The surface covered by this nanobody, on a CheW-like domain-containing protein from Pseudomonadales, combines hydrophobic side chains on β-strands, a short helix bearing a leucine and an aspartate, and a basic patch where a strand runs into a loop.

Target sequence: MDRYFVLPFWLAGQHVAVSLDSVVRVLPALLWTPLPGAPDTVFGLVNVRGQVLPVVDLARRFAWPAAAPALWQPFLWLKTRQRELLVPVEAVEAAASCAAEDFSPAPHPQVPSAFLKGVVRTAEGLLLIQDVEQVLSDADEERLAEALVLARGAHGSD

Starting binder sequence: EVQLVESGGGVVQPGGSLRLSCAASGFTISDSTMYWYRQAAGIERELIAMITSGDTLAYVDSVKGRFTISRDNSENTMYLQMNSLRAEDTGLYYCAARVKEGGGVNIYWGQGTLVTVSS

Predicted structure:
């Protein structure tokens, strides 16, 4: 029976997870610099050891009730096919293994299948497995890319 | 070309320890998520441990607390330290890596190293 690992977290009161295959690491809270022209789902940018990463408001992406991130919120550092990015979340739990038999692929009628890989039953209830590739929409990816180009052209060296 | 070569398998008594190595070539392990799998006789290969490119670790419950995955980026080698070995740990142990190539991602496997735990 195939197993896979997930990284569970809490966001907007929801218990969700991403595939650990898409995780670089978890970071403590970081301060970002706003990015002019960025989509509403992007808080800004953070420089992590010379790598500039966008900070994505996942609650806004999913149209969940959003609050301003607290100074204590951990950041998930994720890899998508297009880029690496950071997602502030309320709490991160230890990585967990899942058996394929406990996994149910999307769809769920009240949660669009485009945002989920599926759900996993746990002793505590359902765990929603987010599709990392849907953290930014295609339109927001284009808009973010444009804003990054303009920021590089507008900033002097310094 | 990408290659993974496991070593360090052998025969040990219950309660013993072994350290497996997975030497990688053709890619830089610090850029890749890497895995340990094991395969007992008559069973499909199962994932037991994982390390992300950013050194986040995960273990299945049956090995947690007994096995430790690590890597040495300067030697381009991943390790699995196995302590408190049990008979049910007997099997063929494989490393695997998720390598980004040509706009896609490929999974590469080693040939495996045999671990036998017997009294």
């Amino acid at each position: 029976m195939d197993r896979y690992f997930v990284l569970p977290f809490w966001l907007a009161g929801q218990h969700v997870a991403v595939s650990l295959d898409s995780v670089v690491r978890v970071l403590p809270a970081l301060l970002w610099t706003p990015l002019p022209g960025a989509p509403d789902t992007v808080f800004g940018l953070v420089n992590v050891r010379g790598q500039v990463l966008p900070v994505v408001d996942l609650a806004r992406r999913f149209a969940w009730p959003a609050a301003a991130p607290a100074l204590w919120q951990p950041f998930l550092w994720l890899k998508t096919r297009q880029r690496e990015l950071l997602v502030p979340v309320e709490a991160v739990e230890a990585a967990a293994s899942c058996a394929a038999e406990d996994f149910s692929p999307a769809p769920h009628p009240q949660v669009p299948s485009a945002f989920l890989k599926g759900v996993v039953r746990t002793a505590e209830g359902l765990l929603l497995i987010q599709d990392v590739e849907q953290v930014l929409s295609d339109a927001d990816e284009e808009r973010l890319a444009e804003a990054l180009v303009l920021a590089r052209g507008a900033h002097g060296s310094d | 070309e990408v290659q993974l070569v496991e070593s360090g398998g052998g025969v040990v008594q219950p309660g013993g320890s072994l350290r497996l190595s997975c030497a990688a070539s053709g890619f830089t392990i610090s850029d890749s998520t890497m895995y340990w799998y094991r395969q007992a006789a008559g069973i499909e290969r199962e994932l037991i441990a994982m390390i992300t490119s950013g050194d986040t670790l995960a273990y299945v419950d049956s090995v947690k607390g007994r096995f430790t995955i690590s890597r040495d980026n300067s030697e381009n080698t991943m390790y699995l330290q196995m302590n408190s070995l049990r008979a049910e740990d007997t099997g063929l142990y494989y490393c695997a890596a998720r390598v980004k190539e040509g706009g896609g991602v490929n999974i590469y496997w080693g040939q495996g190293t045999l671990v036998t735990v017997s009294s």

All structures and binding effects described here were predicted by a model, and none is an experimental finding. Residues are numbered sequentially along each chain, without an antibody numbering scheme, and every substitution was made in the binder.

At the start, binder L47, M50, A58 and V60 gathered around target F5. The CDR2 loop lay against target L20, V23 and V24, while binder Y35 and R98 met target D21 with a hydrogen bond and a salt bridge, respectively. Each design was built on, and compared with, the best one so far, called the incumbent.

## Design 1: T52→Q

According to the prediction, T52→Q made the binder far worse at holding the target. In CDR2, T52 had rested against target L20 and V23 and hydrogen-bonded to the V24 backbone. With glutamine, the binder could not be placed reliably. The longer side chain probably overshot a site where threonine supplied both packing and a hydroxyl at short range. The starting design remained the incumbent.

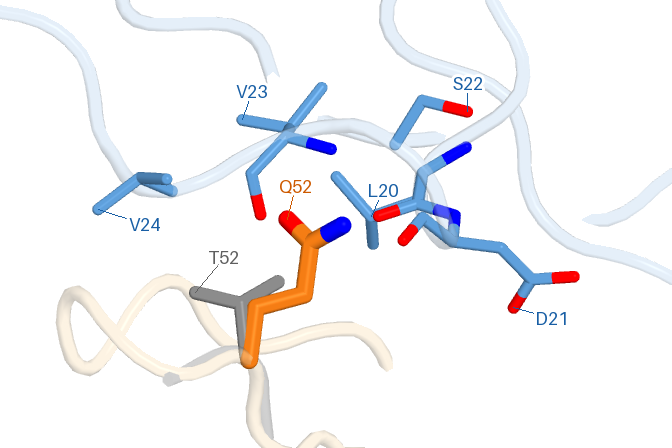
T52→Q is laid onto the earlier pose beside target L20, V23 and V24, with the old side chain gray, the new one orange and target residues blue. In every panel, a dashed line is a polar contact in that particular model; the discussion ignores those that don't recur across predictions.

## Design 2: T56→Y

Taken on its own, T56→Y appeared to favor binding in the model. This CDR2 threonine had only grazed the target. Tyrosine reached target L7, L20, V26 and A95 and hydrogen-bonded to the A95 backbone. Further hydrogen bonds formed between binder E44 and the target M1 backbone, and between the binder G54 backbone and target R25. The gain plausibly came from covering a hydrophobic patch that threonine left open. This design became the incumbent.

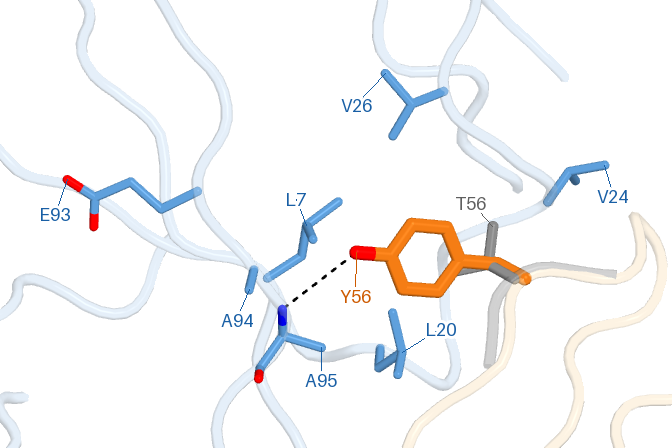
T56→Y is shown with target L7, L20, V26 and A95.

## Design 3: T52→G and A58→G

The variant with T52→G and A58→G was predicted to bind far less strongly than the incumbent. These CDR2 substitutions removed the threonine that engaged target L20, V23 and V24 and the methyl group that touched target F5, and no dependable binding arrangement emerged. Lost packing and a floppier backbone were both plausible causes, but neither glycine could be singled out. Both were discarded.

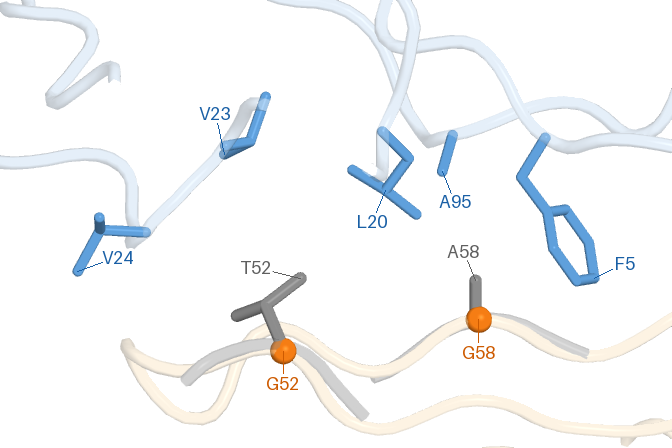
T52→G and A58→G are laid onto the earlier pose near target F5, L20, V23 and V24.

## Design 4: Y56→F

Where Y56→F was made, the binder's predicted affinity slipped. The ring still met target L7, L20 and V26, but without the hydroxyl it lost both its hydrogen bond and its packing with A95. Binder M50 also drew away from target D21, and binder T52 from target L20. The hydroxyl may have helped to seat this particular ring, which need not mean that other side chains would require one. Y56 stayed.

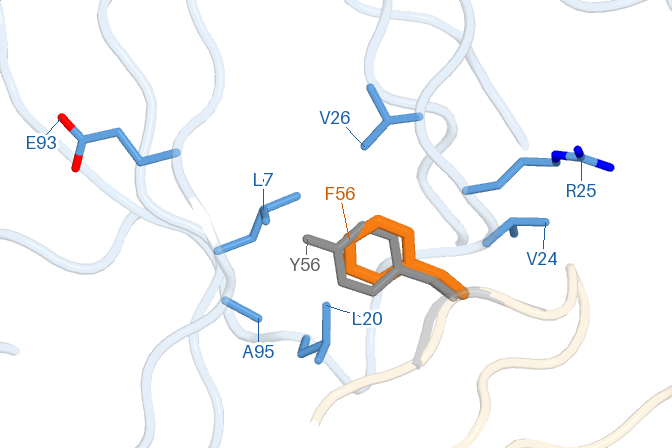
Y56→F is shown with target L7, L20, V26 and A95.

## Design 5: K100→Y

The prediction was that K100→Y made the binder far better at holding the target. In CDR3, K100 had only brushed target R81, whereas tyrosine lay against target K79. That lysine exchanged its hydrogen bond with binder S53 for one with the binder D31 backbone, and binder M50 lost contact with target D21. Tyrosine likely helped both by removing a positive charge near the basic patch and by offering a flat face to the lysine's hydrocarbon stem. The new incumbent carried Y56 and Y100.

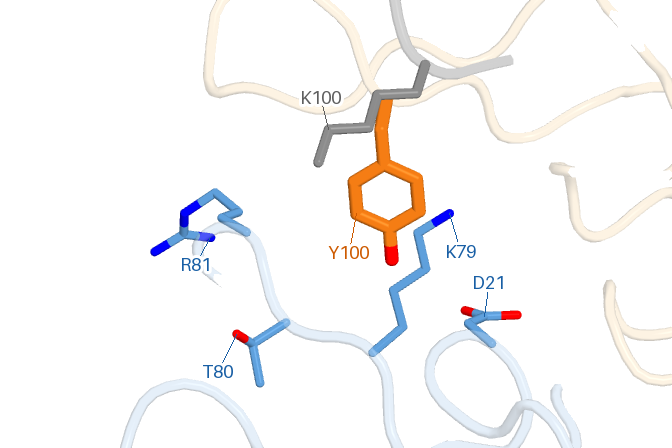
K100→Y is shown with target K79, T80 and R81.

## Design 6: Y56→L

By itself, Y56→L appeared roughly neutral for predicted binding. Leucine kept the contact with target L20 but gave up L7, V26 and A95, including the hydrogen bond. The contacts did not explain why leucine was tolerated when phenylalanine had not been, although Y100 was now present. In this setting, the bond to target A95 seemed dispensable. The incumbent kept Y56.

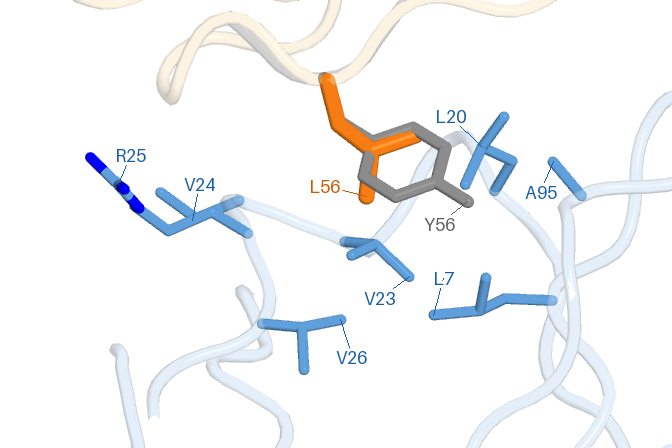
Y56→L is shown with target L7, L20, V26 and A95.

## Design 7: D55→G and Y56→L

With D55→G and Y56→L together, the variant was computed to bind about as strongly as the incumbent. L56 again leaned only on target L20, and its CDR2 neighbor at position 55 hardly reached target V24 as either aspartate or glycine. Since leucine alone had also been neutral, the aspartate seemed to contribute little. Neither substitution was carried forward.

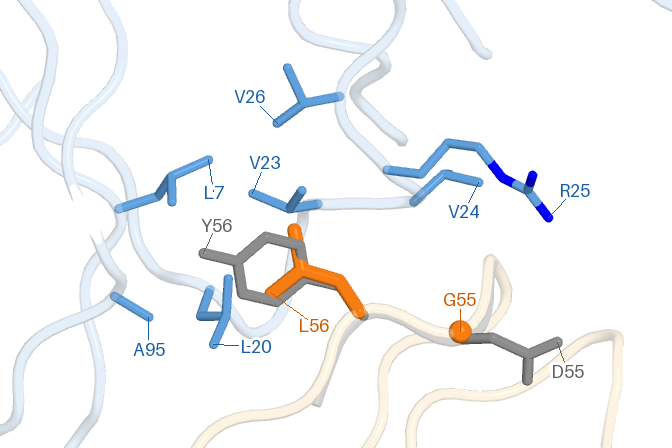
D55→G and Y56→L are shown with target L7, L20, V24 and V26.

## Design 8: T33→K and R98→K

When T33→K and R98→K were made, modelled affinity fell steeply. T33 in CDR1 had sat at the fringe of target D21 and V23, while R98 in CDR3 had pressed against D21. The variant's position on the target was too uncertain to assign new contacts. Lysine might have crowded position 33 or failed to replace arginine's flat guanidinium group, so a nearby acid was no guarantee that lysine would fit. The incumbent stood.

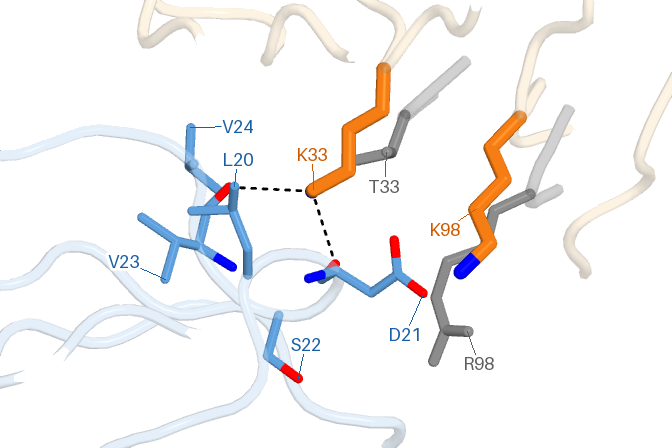
T33→K and R98→K are shown with target D21, S22 and V23.

## Design 9: D55→A and Y56→M

According to the model, D55→A with Y56→M made the binder better at holding the target. A55, like the aspartate, only skimmed target V24. M56 lay along target L7, R25 and V26, giving up tyrosine's contacts with L20 and A95. Elsewhere, binder T33 gained a hydrogen bond to the target D21 backbone, and binder Y100 gained one to the target K79 backbone along with packing against R81.

Flexible methionine may have followed the strand surface in a way that let the other loops settle, although its effect was not separated from that of alanine. Both substitutions joined Y100 in the incumbent.

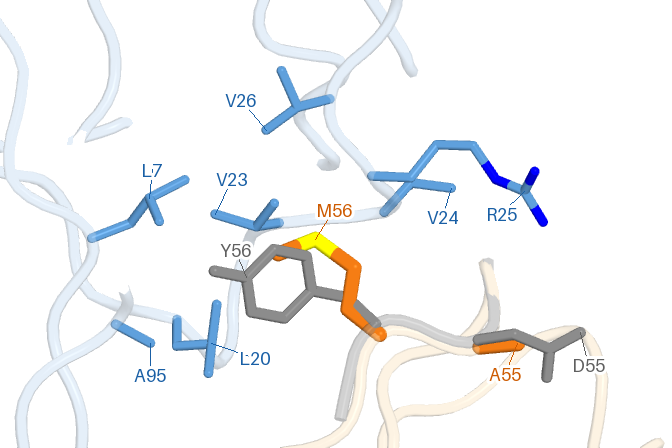
D55→A and Y56→M are shown with target L7, V24, R25 and V26.

## Design 10: Y100→K

Taken alone, Y100→K appeared to disfavor binding in the prediction. Tyrosine had spanned target K79, T80 and R81 and bonded to the K79 backbone, while lysine offered just a hydrogen bond to the R81 backbone. Binder S53 regained its bond to target K79, but target D21 lost its bond to binder T33 and its packing with binder Y35. This supported the idea that the basic patch suited a ring better than another positive charge. Y100 was retained.

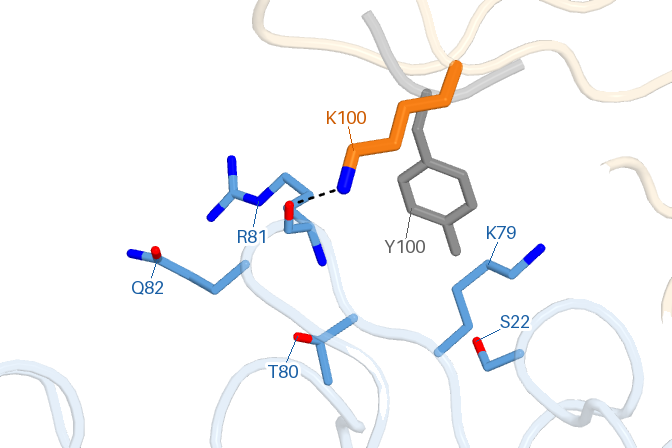
Y100→K is shown with target K79, T80 and R81.

## Design 11: D31→S and G103→D

The variant carrying D31→S and G103→D was expected to bind about as strongly as the incumbent. Position 31 in CDR1 bonded to target K79 through its backbone, which serine did equally well. Position 103 in CDR3 stayed at the margin of target R81. Neither side chain seemed to matter much to the interface, and the incumbent was unchanged.

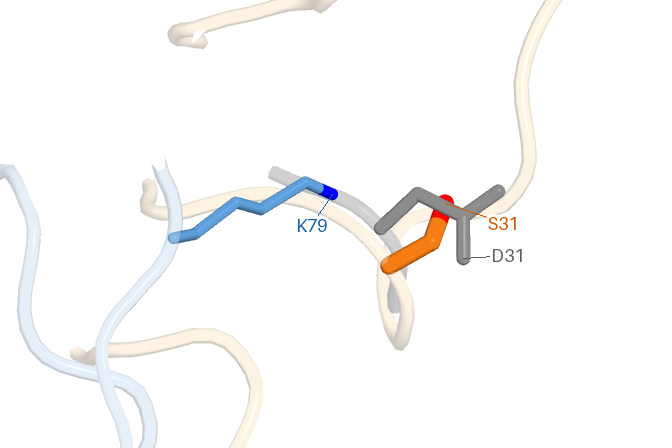
D31→S is shown with target K79.

## Design 12: R98→T

With R98→T, predicted affinity dropped sharply. Arginine had lain against target D21, but the short threonine found no lasting contact. Target D21 also lost its backbone bond to binder T33 and its packing with binder Y35, and binder Y100 lost its bond to the target K79 backbone. Arginine thus appeared to support a network extending beyond its own contact, and it was kept.

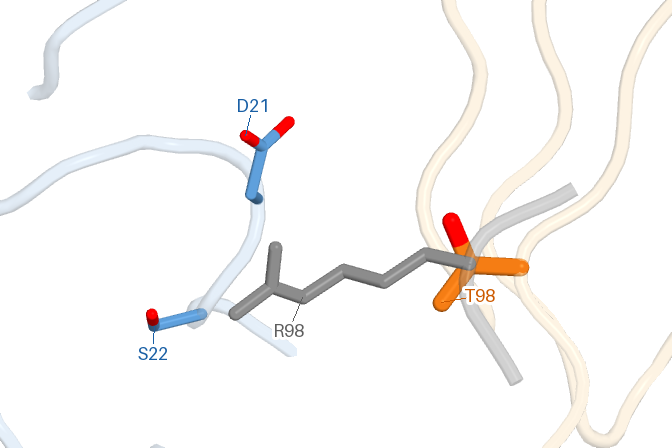
R98→T is shown with target D21 and S22.

## Design 13: M50→S and M56→L

In the prediction, M50→S and M56→L left the binder far worse at holding the target. In CDR2, S50 still touched target F5 but no longer reached L20, while L56 traded target L7, R25 and V26 for L20. Binder T33 and Y100 lost their hydrogen bonds to the target backbone, and binder Y35 its packing with target D21. Thinner coverage of the hydrophobic surface was a likely cause. Leucine had earlier matched tyrosine but had not been compared alone with methionine, so serine could not take all the blame. Both methionines stayed.

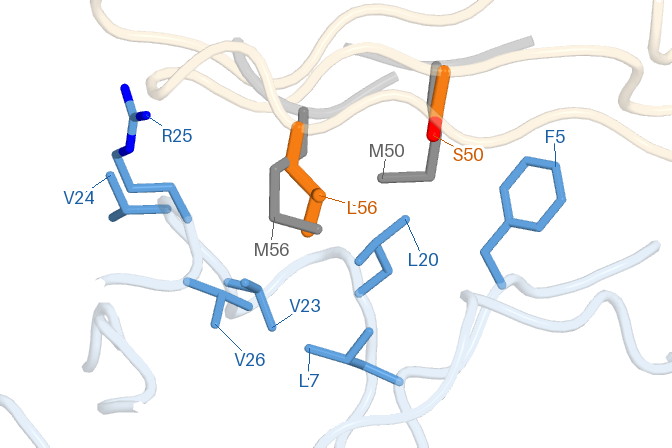
M50→S and M56→L are shown with target F5, L7, L20, R25 and V26.

## Design 14: T33→A

On its own, T33→A appeared about neutral for modelled binding. Alanine gave up the hydrogen bond to the target D21 backbone and made only glancing contact there. That bond was apparently worth little, perhaps because forming it meant displacing water. The incumbent retained T33.

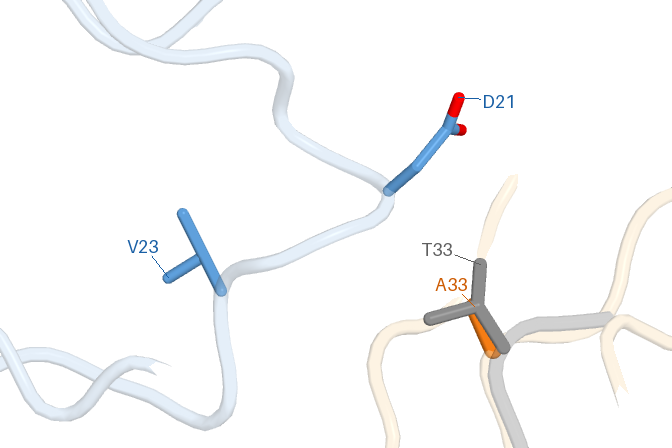
T33→A is shown with target D21 and V23.

## Design 15: A58→I and Y100→L

The variant combining A58→I and Y100→L was predicted to bind far less strongly than the incumbent. I58 kept its contact with target F5 and added L20. L100 met only target K79, losing T80, R81 and the backbone hydrogen bond. Packing also lapsed between binder Y35, T52 and M56 and target D21, L20 and V26, respectively. Isoleucine may have wedged CDR2 outward, and leucine may have covered too little of the basic patch, but their shares were unresolved. Neither was kept.

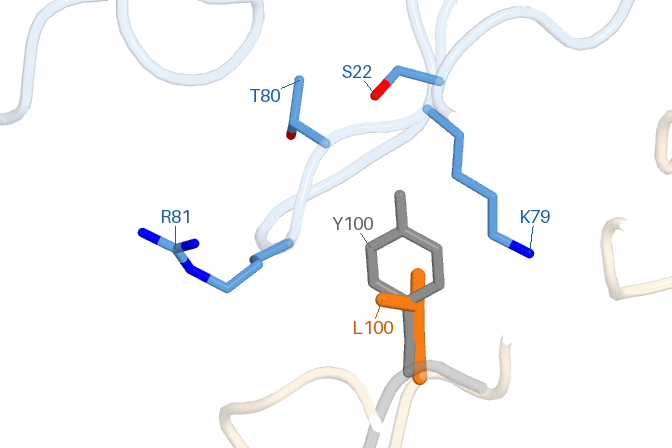
Y100→L is shown with target K79, T80 and R81.

## Design 16: Y100→F

Where Y100→F was made, computed affinity was essentially preserved. Phenylalanine lost the hydrogen bond to the target K79 backbone yet still covered K79, T80 and R81, suggesting that the ring mattered more than the hydroxyl. The incumbent kept Y100.

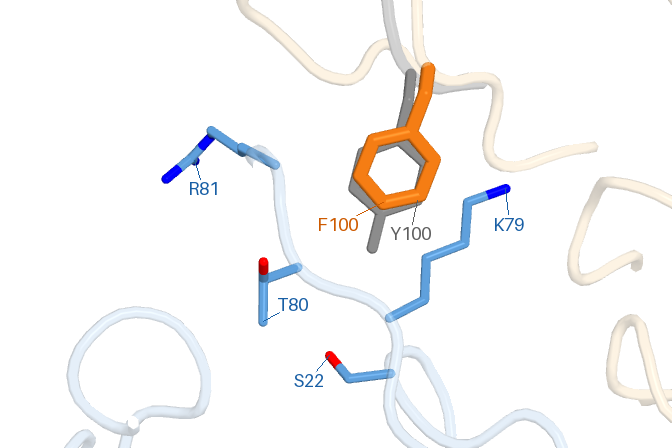
Y100→F is shown with target K79, T80 and R81.

## What this target wanted

The best design overall was design 9, which differed from the start by D55→A, T56→M and K100→Y. It was predicted to bind far better than the starting binder, with a confidently modelled interface.

Final binder sequence: EVQLVESGGGVVQPGGSLRLSCAASGFTISDSTMYWYRQAAGIERELIAMITSGAMLAYVDSVKGRFTISRDNSENTMYLQMNSLRAEDTGLYYCAARVYEGGGVNIYWGQGTLVTVSS

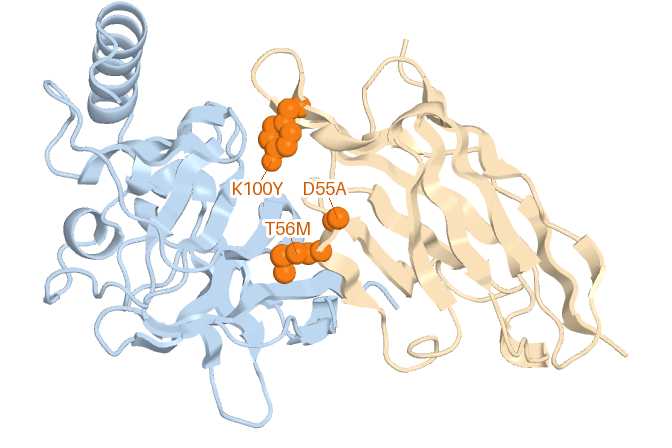
The final complex is shown with the target pale blue, the binder pale orange and the side chains that differ from the start as orange spheres.

The predictions favored nonpolar coverage of target F5, L7, L20 and V26, supplied by binder L47, M50, M56, A58 and V60. At position 56, methionine did best, in company with A55, while tyrosine surpassed threonine and phenylalanine and was later matched by leucine. They also favored a compact threonine at 52 beside the target V24 backbone, a long arginine at 98 alongside Y35 at target D21, and an aromatic ring at 100 across target K79, T80 and R81.

Binder positions 31, 55 and 103 tolerated the substitutions tried, and position 33 accepted alanine. The predictions argued against glutamine at 52, threonine at 98 and lysine at 100. On the evidence of pairs only, they also disfavored glycines at 52 and 58, lysines at 33 and 98, serine at 50 with leucine at 56, and isoleucine at 58 with leucine at 100.